# Designing a minibinder against an AlpA family phage regulatory protein

The starting design is a helical minibinder of 87 residues: SEELQQRIDVLFYTLMEALEKNGVSDDTQDDIFDFLDEKDFDDEEFEEVLKKMILKIEEGNEEEILEGMKEMAKEVEEYRKRKAAKQ

Its target is an AlpA family phage regulatory protein from Pseudomonadaceae: MKQKKPANPPAPLLFTMAEVMELLKYKSRQAVYDLLRRDETFPRPRRTPTGYLVWLSAEVFAWVSALPVAEFTGADAIEAHALRELEAAR

The predicted pose of the binder on its target:
């Protein structure tokens, strides 16, 4: 479910950090911290009164829907390789 | 603990907000995040380091931030030595 639908929308779902990690297939909190820091398009969390970070699920789904479609090209492969090397550099 | 992890999440995001609000240069931000990634802090160390870093960013100029990181690194190394020396 990538965003609310019109005639019978559910209430917005909130995601905790752990739920965001599960949805994105990340195994560490550090990966989400890196995403927040390096990707300005990734949705900003909200703070609950009890001191947790939560995300609006609709915003997370919209962000996922906007991810570029993976295409095999020489230029894209070179760029993806360079990004993986930057992530792997220690 | 779960509660500690959740406090760390909030502190990390607060650090990001402080960097933006105070206009910290890209070079200093790179140094800060390199420091946080490289030192392999446990959760208790990480919470304390994040709190101190936020204060340095809000109170000081970039020179004070960099000096504070050196002090924090020394404090963590000393803490780890004391822990390792215990039987």
């Amino acid at each position: 479910m990538k965003q609310k639908k019109p005639a019978n929308p559910p209430a917005p779902l909130l995601f905790t950090m752990a739920e965001v990690m599960e949805l994105l297939k990340y195994k560490s909190r550090q990966a989400v911290y890196d995403l927040l820091r390096r990707d300005e398009t990734f949705p900003r969390p909200r703070r609950t009164p009890t001191g947790y970070l939560v995300w609006l699920s609709a915003e997370v789904f919209a962000w996922v829907s906007a991810l570029p479609v993976a295409e095999f090209t020489g230029a894209d492969a070179i760029e993806a390789h360079a990004l993986r090397e930057l992530e792997a550099a220690r | 603990s779960e509660e500690l992890q959740q406090r760390i999440d909030v502190l990390f995001y607060t650090l990001m907000e402080a960097l933006e609000k105070n206009g910290v240069s890209d070079d200093t931000q790179d140094d800060i995040f390199d420091f946080l990634d490289e030192k392999d802090f446990d959760d208790e160390e990480f919470e304390e380091v994040l709190k101190k870093m936020i204060l340095k960013i809000e109170e000081g100029n970039e020179e004070e931030i960099l000096e504070g990181m050196k002090e924090m690194a020394k404090e963590v190394e000393e803490y780890r030595k004391r822990k390792a020396a215990k039987q």

The binder lays helix 1 across the target. Its Q5 and D9 meet target R29, with D9 forming a salt bridge there and a hydrogen bond to target Y33. Binder Q6 and V10 rest against the strand carrying target Y52 and L53. Farther along, binder F12 touches target Y33, binder Y13 lies against target L36, R44 and P45, and binder M16 meets target L36 and R37. From helix 2, binder F33 leans on target R37 and binder D37 hydrogen-bonds to target Q30.

All structures here are predicted, and all changes in binding are a computational model's judgement of those structures, not measurements. Each variant makes replacements in the incumbent, the best binder so far.

(1) D9S with Y13W is predicted to bind far more weakly than the starting design. The variant cannot be placed reliably on the target, so its contacts are unknown. Serine lacks the charge that pairs D9 with target R29, and tryptophan may fit poorly where Y13 sits. Either replacement could be responsible.

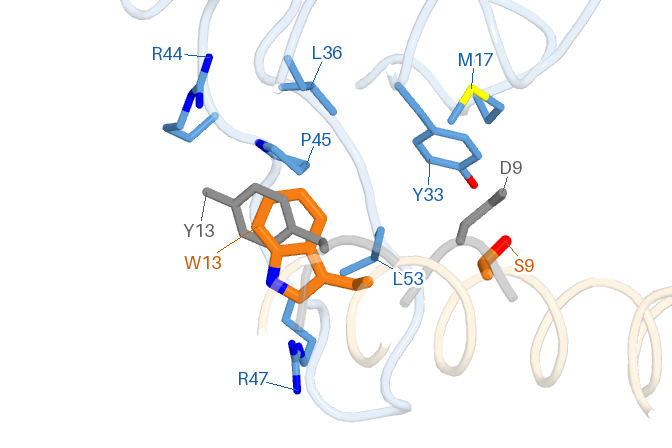
Y13W and D9S near target M17, Y33, L36 and P45, with old side chains gray, new ones orange and target residues blue. In every panel, a dashed line is a polar contact in that particular model; some don't hold up in repeat predictions, and the text doesn't count them.

(2) Q6D, F12L and Y13G together are far inferior by the score, and no dependable binding geometry emerges. Glycine removes the ring lying against target L36, R44 and P45 and tends to destabilize helices. The other replacements may also disturb contacts with target Y52 and Y33.

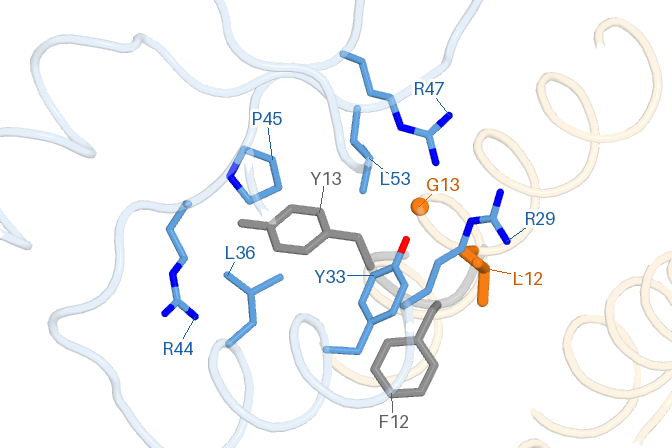
Y13G and F12L beside target Y33, L36, R44 and P45.

(3) With F12M and M16F, predicted affinity is lower. M12 still touches target Y33, but F16 keeps only target R37 and gives up L36, perhaps because a rigid ring cannot follow methionine's flexible path. New salt bridges from binder D30 to target R37 and R38 apparently do not compensate.

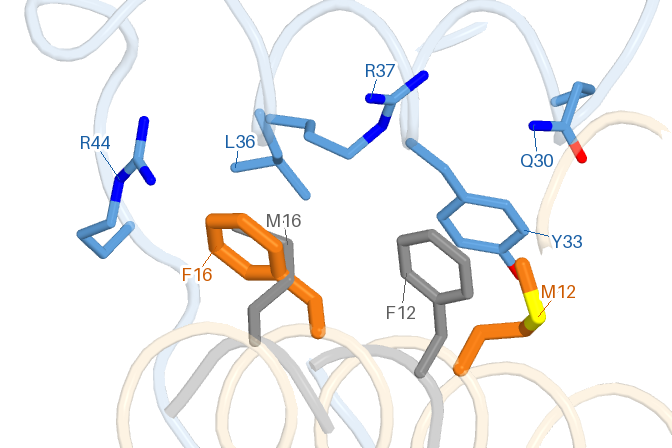
M16F and F12M with target Y33, L36 and R37.

(4) Pairing D9Q with F12W is expected to reduce affinity greatly. How this variant would sit is uncertain. Glutamine can hydrogen-bond but cannot form a salt bridge with target R29, a plausible cost, although the larger ring at binder position 12 may contribute.

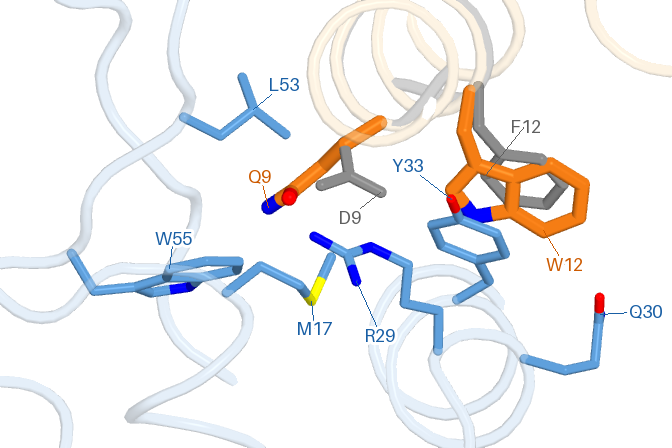
D9Q and F12W laid onto the incumbent's pose, near target M17, R29 and Y33.

(5) I8R in helix 1 and F33L in helix 2 are predicted to be strongly deleterious together. Binder position 8 only grazes target Y33 before and after, and L33 still meets target R37. The contacts offer little explanation, though leucine does lack the aromatic face that can interact favorably with arginine.

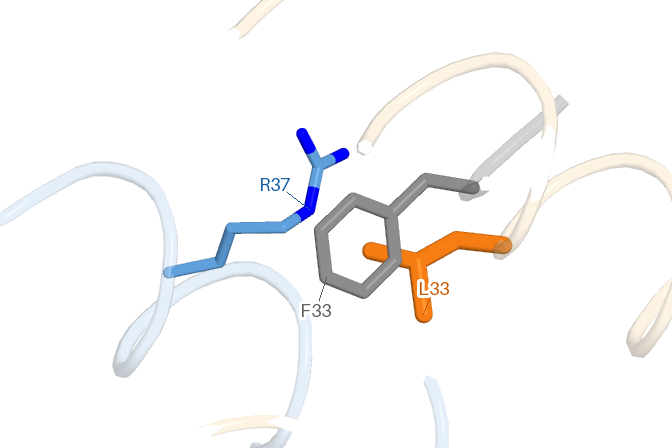
F33L next to target R37.

(6) The variant with Q6R, V10S and F12Y is predicted to bind more tightly and becomes the incumbent. R6 stays against target Y52 but loses glutamine's hydrogen bond. S10 trades valine's nonpolar contacts for hydrogen bonds to target R47 and the backbone of G51, suggesting that a small hydroxyl side chain suits this spot. Y12 keeps target Y33 and also reaches target R37, which gains a salt bridge from binder D37. All three replacements carry forward, and none can be credited alone.

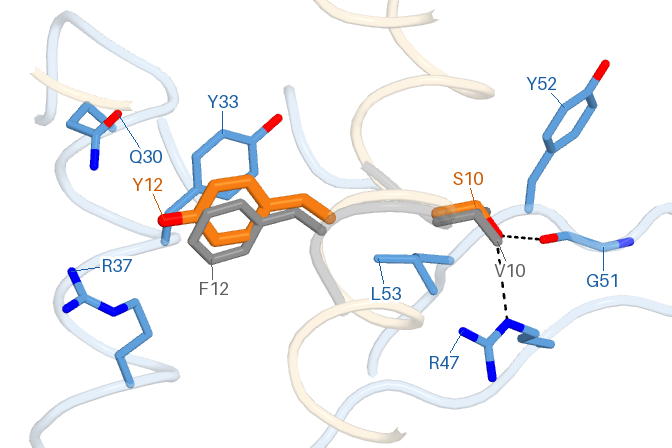
V10S and F12Y among target Y33, R37, R47 and G51.

(7) Predicted affinity is much lower with R6K, S10N and E17F. K6 still lies on target Y52. N10 retains a hydrogen bond to target R47 but loses the one to G51, while F17 forfeits the salt bridge between binder E17 and target R47. A weakened polar network around that arginine is a reasonable inference.

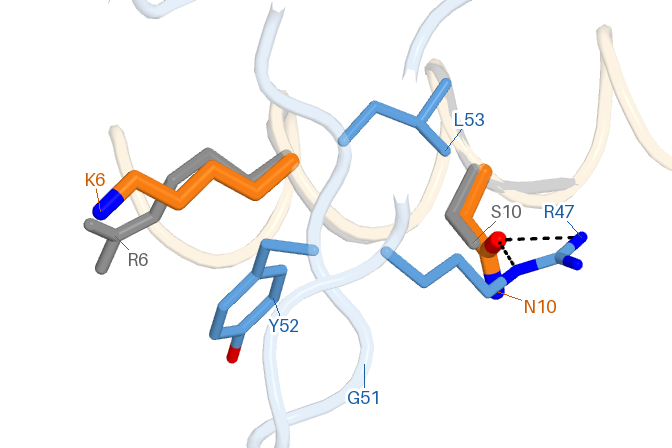
S10N and R6K beside target R47, G51 and Y52.

(8) Y12W with D37Y is predicted to be neutral, and the incumbent stays. W12 keeps target Y33 and R37 and adds L36. Binder Y37 rests on target Q30, losing aspartate's hydrogen bond and salt bridge but also its unfavorable closeness to target D34. Gains and losses may cancel.

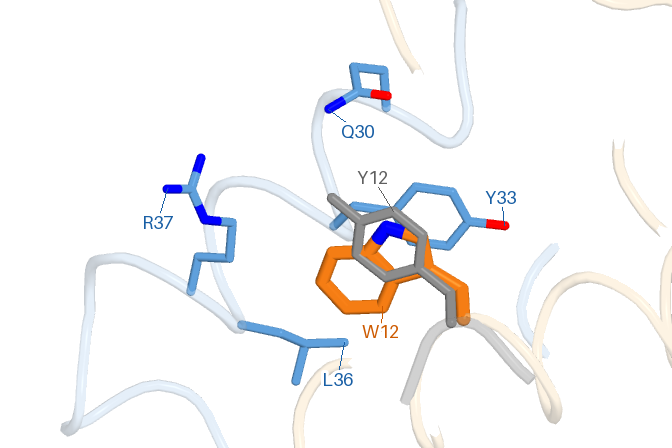
Y12W with target Y33, L36 and R37.

(9) The combination of D9L, Y12F and Y13S is far inferior by the score and yields no trustworthy placement. Leucine can reproduce neither the salt bridge to target R29 nor the hydrogen bond to target Y33. F12 loses a hydroxyl, and serine is probably too small to cover the surface under Y13.

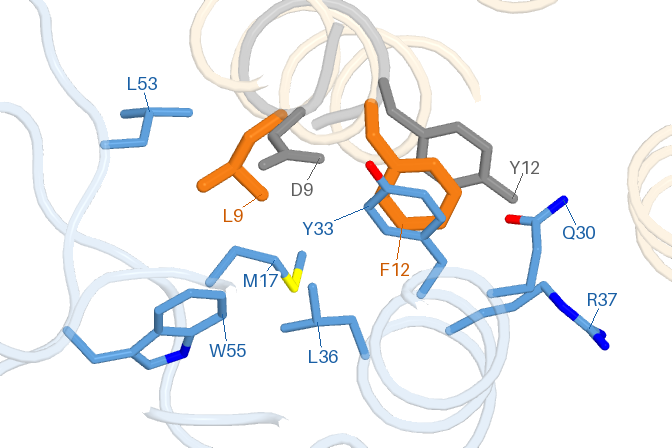
D9L and Y12F near target M17, Y33 and R37.

(10) E3V, S10L and Y13D are expected to reduce affinity sharply. With no reliable model of the complex, only chemistry offers clues. E3 is peripheral in the incumbent, whereas L10 removes the hydroxyl facing target R47 and G51, and D13 brings a charge to the nonpolar patch of target L36, P45 and L53.

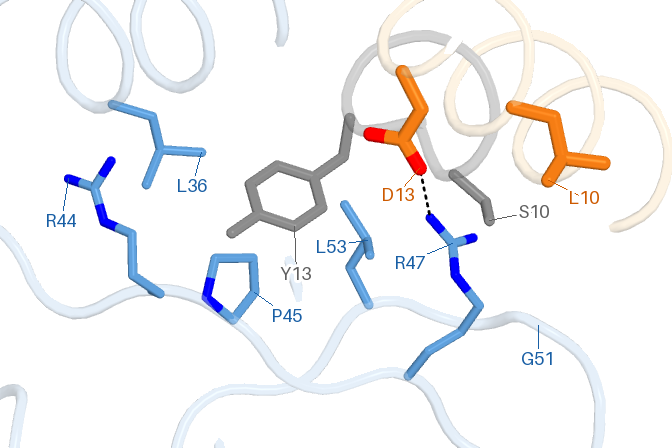
Y13D and S10L among target L36, P45, R47 and G51.

(11) Y12Q plus F33L is predicted to bind much more weakly. Q12 touches target Y33 but no longer target R37, although L33 still reaches that arginine. Binder D37 also loses its bonds to target Q30 and R37. Removing both rings may loosen the hold on this target helix.

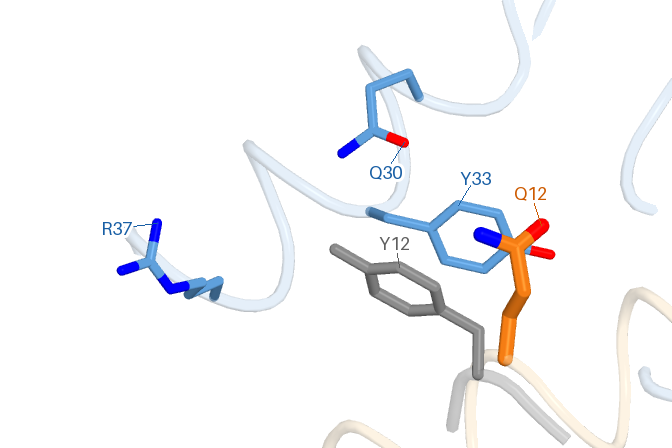
Y12Q beside target Q30, Y33 and R37.

(12) R6K with D37E is superior by the score, and both replacements pass into the new incumbent. K6 lies against target Y52 as arginine did. E37 keeps the hydrogen bond to target Q30 and the salt bridge to target R37, and now also packs against Q30, though it remains near the like charge of target D34. Glutamate's extra methylene may improve the fit, but its effect is not separated from that of K6.

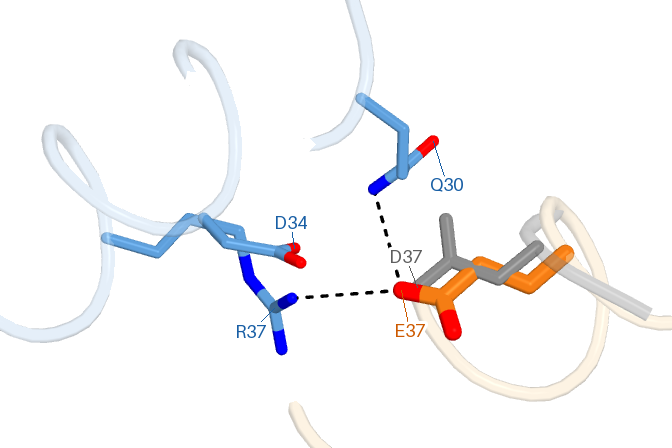
D37E with target Q30, D34 and R37.

(13) Y12F together with F46N, in helix 3, is predicted to be strongly deleterious. F12 keeps target Y33 but loses R37, and hydrogen bonds from binder S10 to target R47 (the backbone one) and from binder E37 to target Q30 disappear. F46 hardly reaches the target, so its replacement may instead disturb the binder's own core. The missing hydroxyl cannot take sole blame.

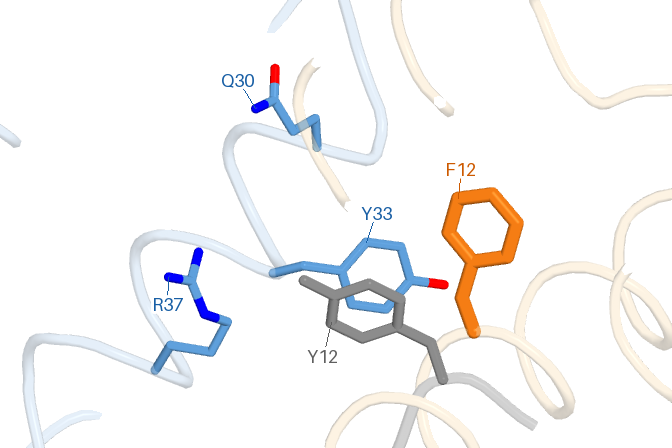
Y12F near target Q30, Y33 and R37.

(14) With Q5V, D9E and Y12K, predicted affinity is far lower. V5 loses the hydrogen bond to target R29, while E9 preserves the salt bridge there. K12 hydrogen-bonds to target Q30 but leaves target R37, which may repel it, and binder E37 loses its bonds to both. Keeping an acid at position 9 is not enough in this combination.

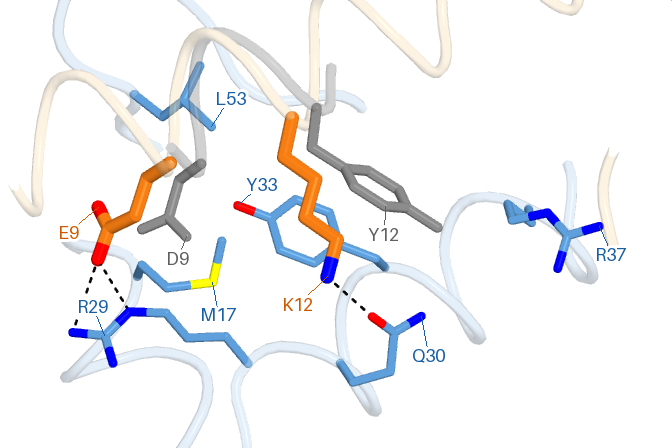
D9E and Y12K among target R29, Q30, Y33 and R37.

(15) K6M, Y12M and Y13Q give a variant that is far inferior by the score. M6 maintains contact with target Y52. However, M12 loses target R37, as does the salt bridge from binder E37, and Q13 retains target P45 and L53 without L36 or R44. The flexible side chains seem to cover this surface less well than tyrosine rings.

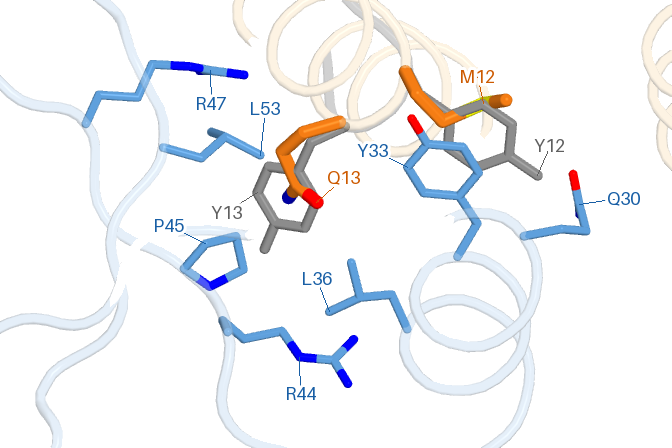
Y13Q and Y12M beside target Y33, L36, R44 and P45.

(16) E3R, K6R and E17I are expected to reduce affinity. R3 gives up a hydrogen bond to target Y52, which R6 still touches. I17 loses the salt bridge to target R47, and the backbone hydrogen bond between binder S10 and that arginine also goes. These polar losses are a likely cause, though reversing R6K may matter too.

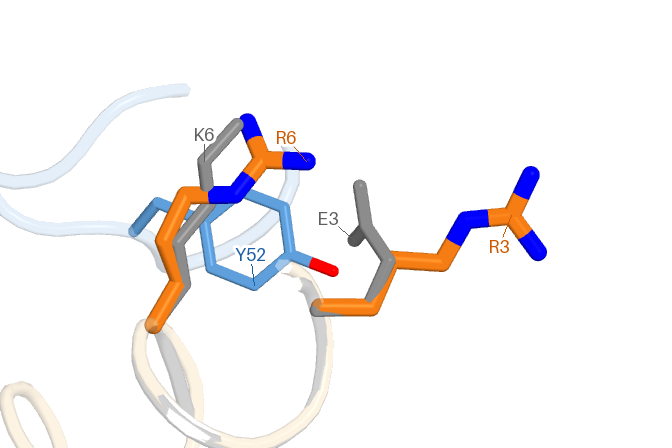
K6R and E3R next to target Y52.

(17) S10V with Y12Q is predicted to bind far more weakly. Valine returns to target Y52 and L53 at the expense of the hydrogen bonds to target R47 and G51. Q12 again misses target R37, and binder E37 loses its bonds to target Q30 and R37. As in variant 11, residue 12 appears to influence how helix 2 meets the target.

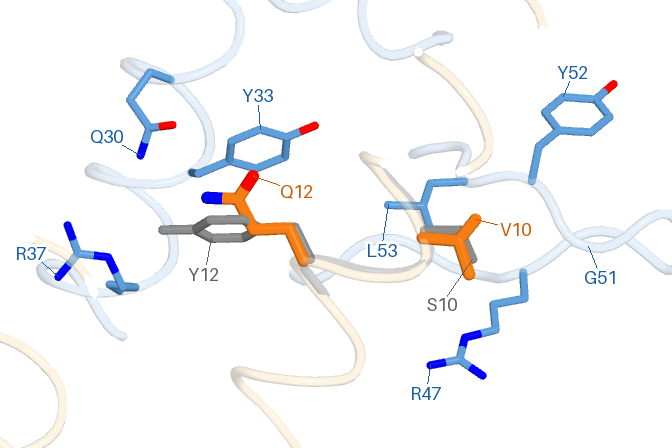
S10V and Y12Q with target Y33, R37, R47, Y52 and L53.

(18) Predicted affinity is much lower for D9M, Y12T and E37D, and the bound arrangement is unresolved. Earlier incumbents accommodate D37, so suspicion falls mainly on losing the charge facing target R29 and the ring spanning target Y33 and R37.

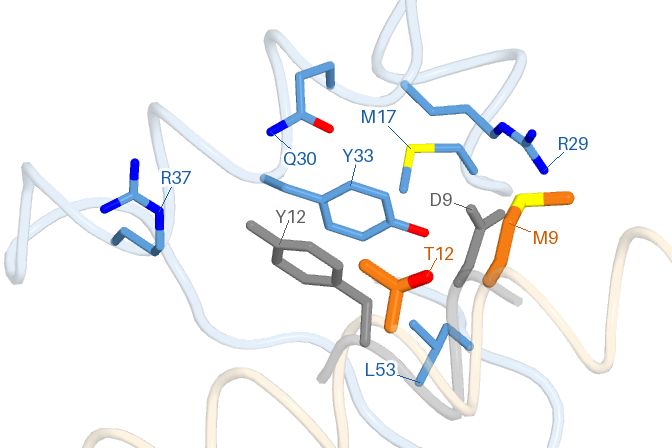
D9M and Y12T near target M17, R29, Y33 and R37.

(19) K6Y with D9K is predicted to be strongly deleterious, with no credible placement from which to read contacts. Lysine at position 9 would put a positive charge beside target R29, plausibly turning attraction into repulsion. The contribution of Y6 is unknown.

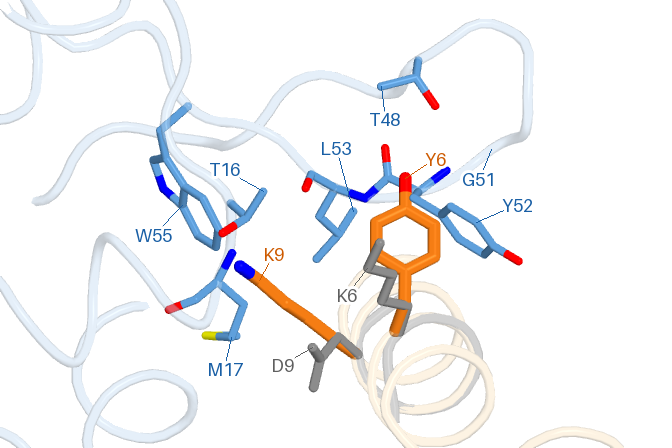
D9K and K6Y laid onto the incumbent's pose, near target M17, Y52 and L53.

The best design overall is variant 12, which carries Q6K, V10S, F12Y and D37E relative to the start. Its interface is modelled with confidence, and its predicted affinity is higher than the starting design's.

Its sequence is: SEELQKRIDSLYYTLMEALEKNGVSDDTQDDIFDFLEEKDFDDEEFEEVLKKMILKIEEGNEEEILEGMKEMAKEVEEYRKRKAAKQ

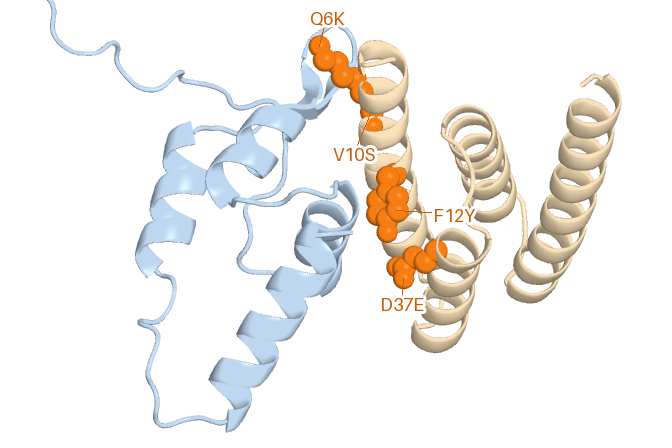
The final complex, with the target pale blue, the binder pale orange and side chains that differ from the start as orange spheres.

The predictions favor a binder whose first helix offers aromatic rings flanked by partners for the target's arginines. At binder position 12 they favor tyrosine, spanning target Y33 and R37, with tryptophan a possible alternative. At position 13 they favor tyrosine over target L36, R44, P45 and L53. The preferred polar residues are aspartate at 9 for target R29 and Y33, serine at 10 for target R47 and G51, and glutamate at 17 for target R47. Around these, binder K6 lies on target Y52 and M16 on target L36 and R37, while helix 2 supplies F33 for target R37 and E37 for target Q30 and R37.

The predictions argue against removing or reversing the charge at binder position 9, putting nonaromatic residues at 12, 13 or 33, and making 10 or 17 hydrophobic. Every variant that replaces D9 or Y13 fares far worse, and even the nearly contact-free F46 deserves caution. Because each variant combines replacements, these preferences are inferred from recurring patterns and are not established for any single residue.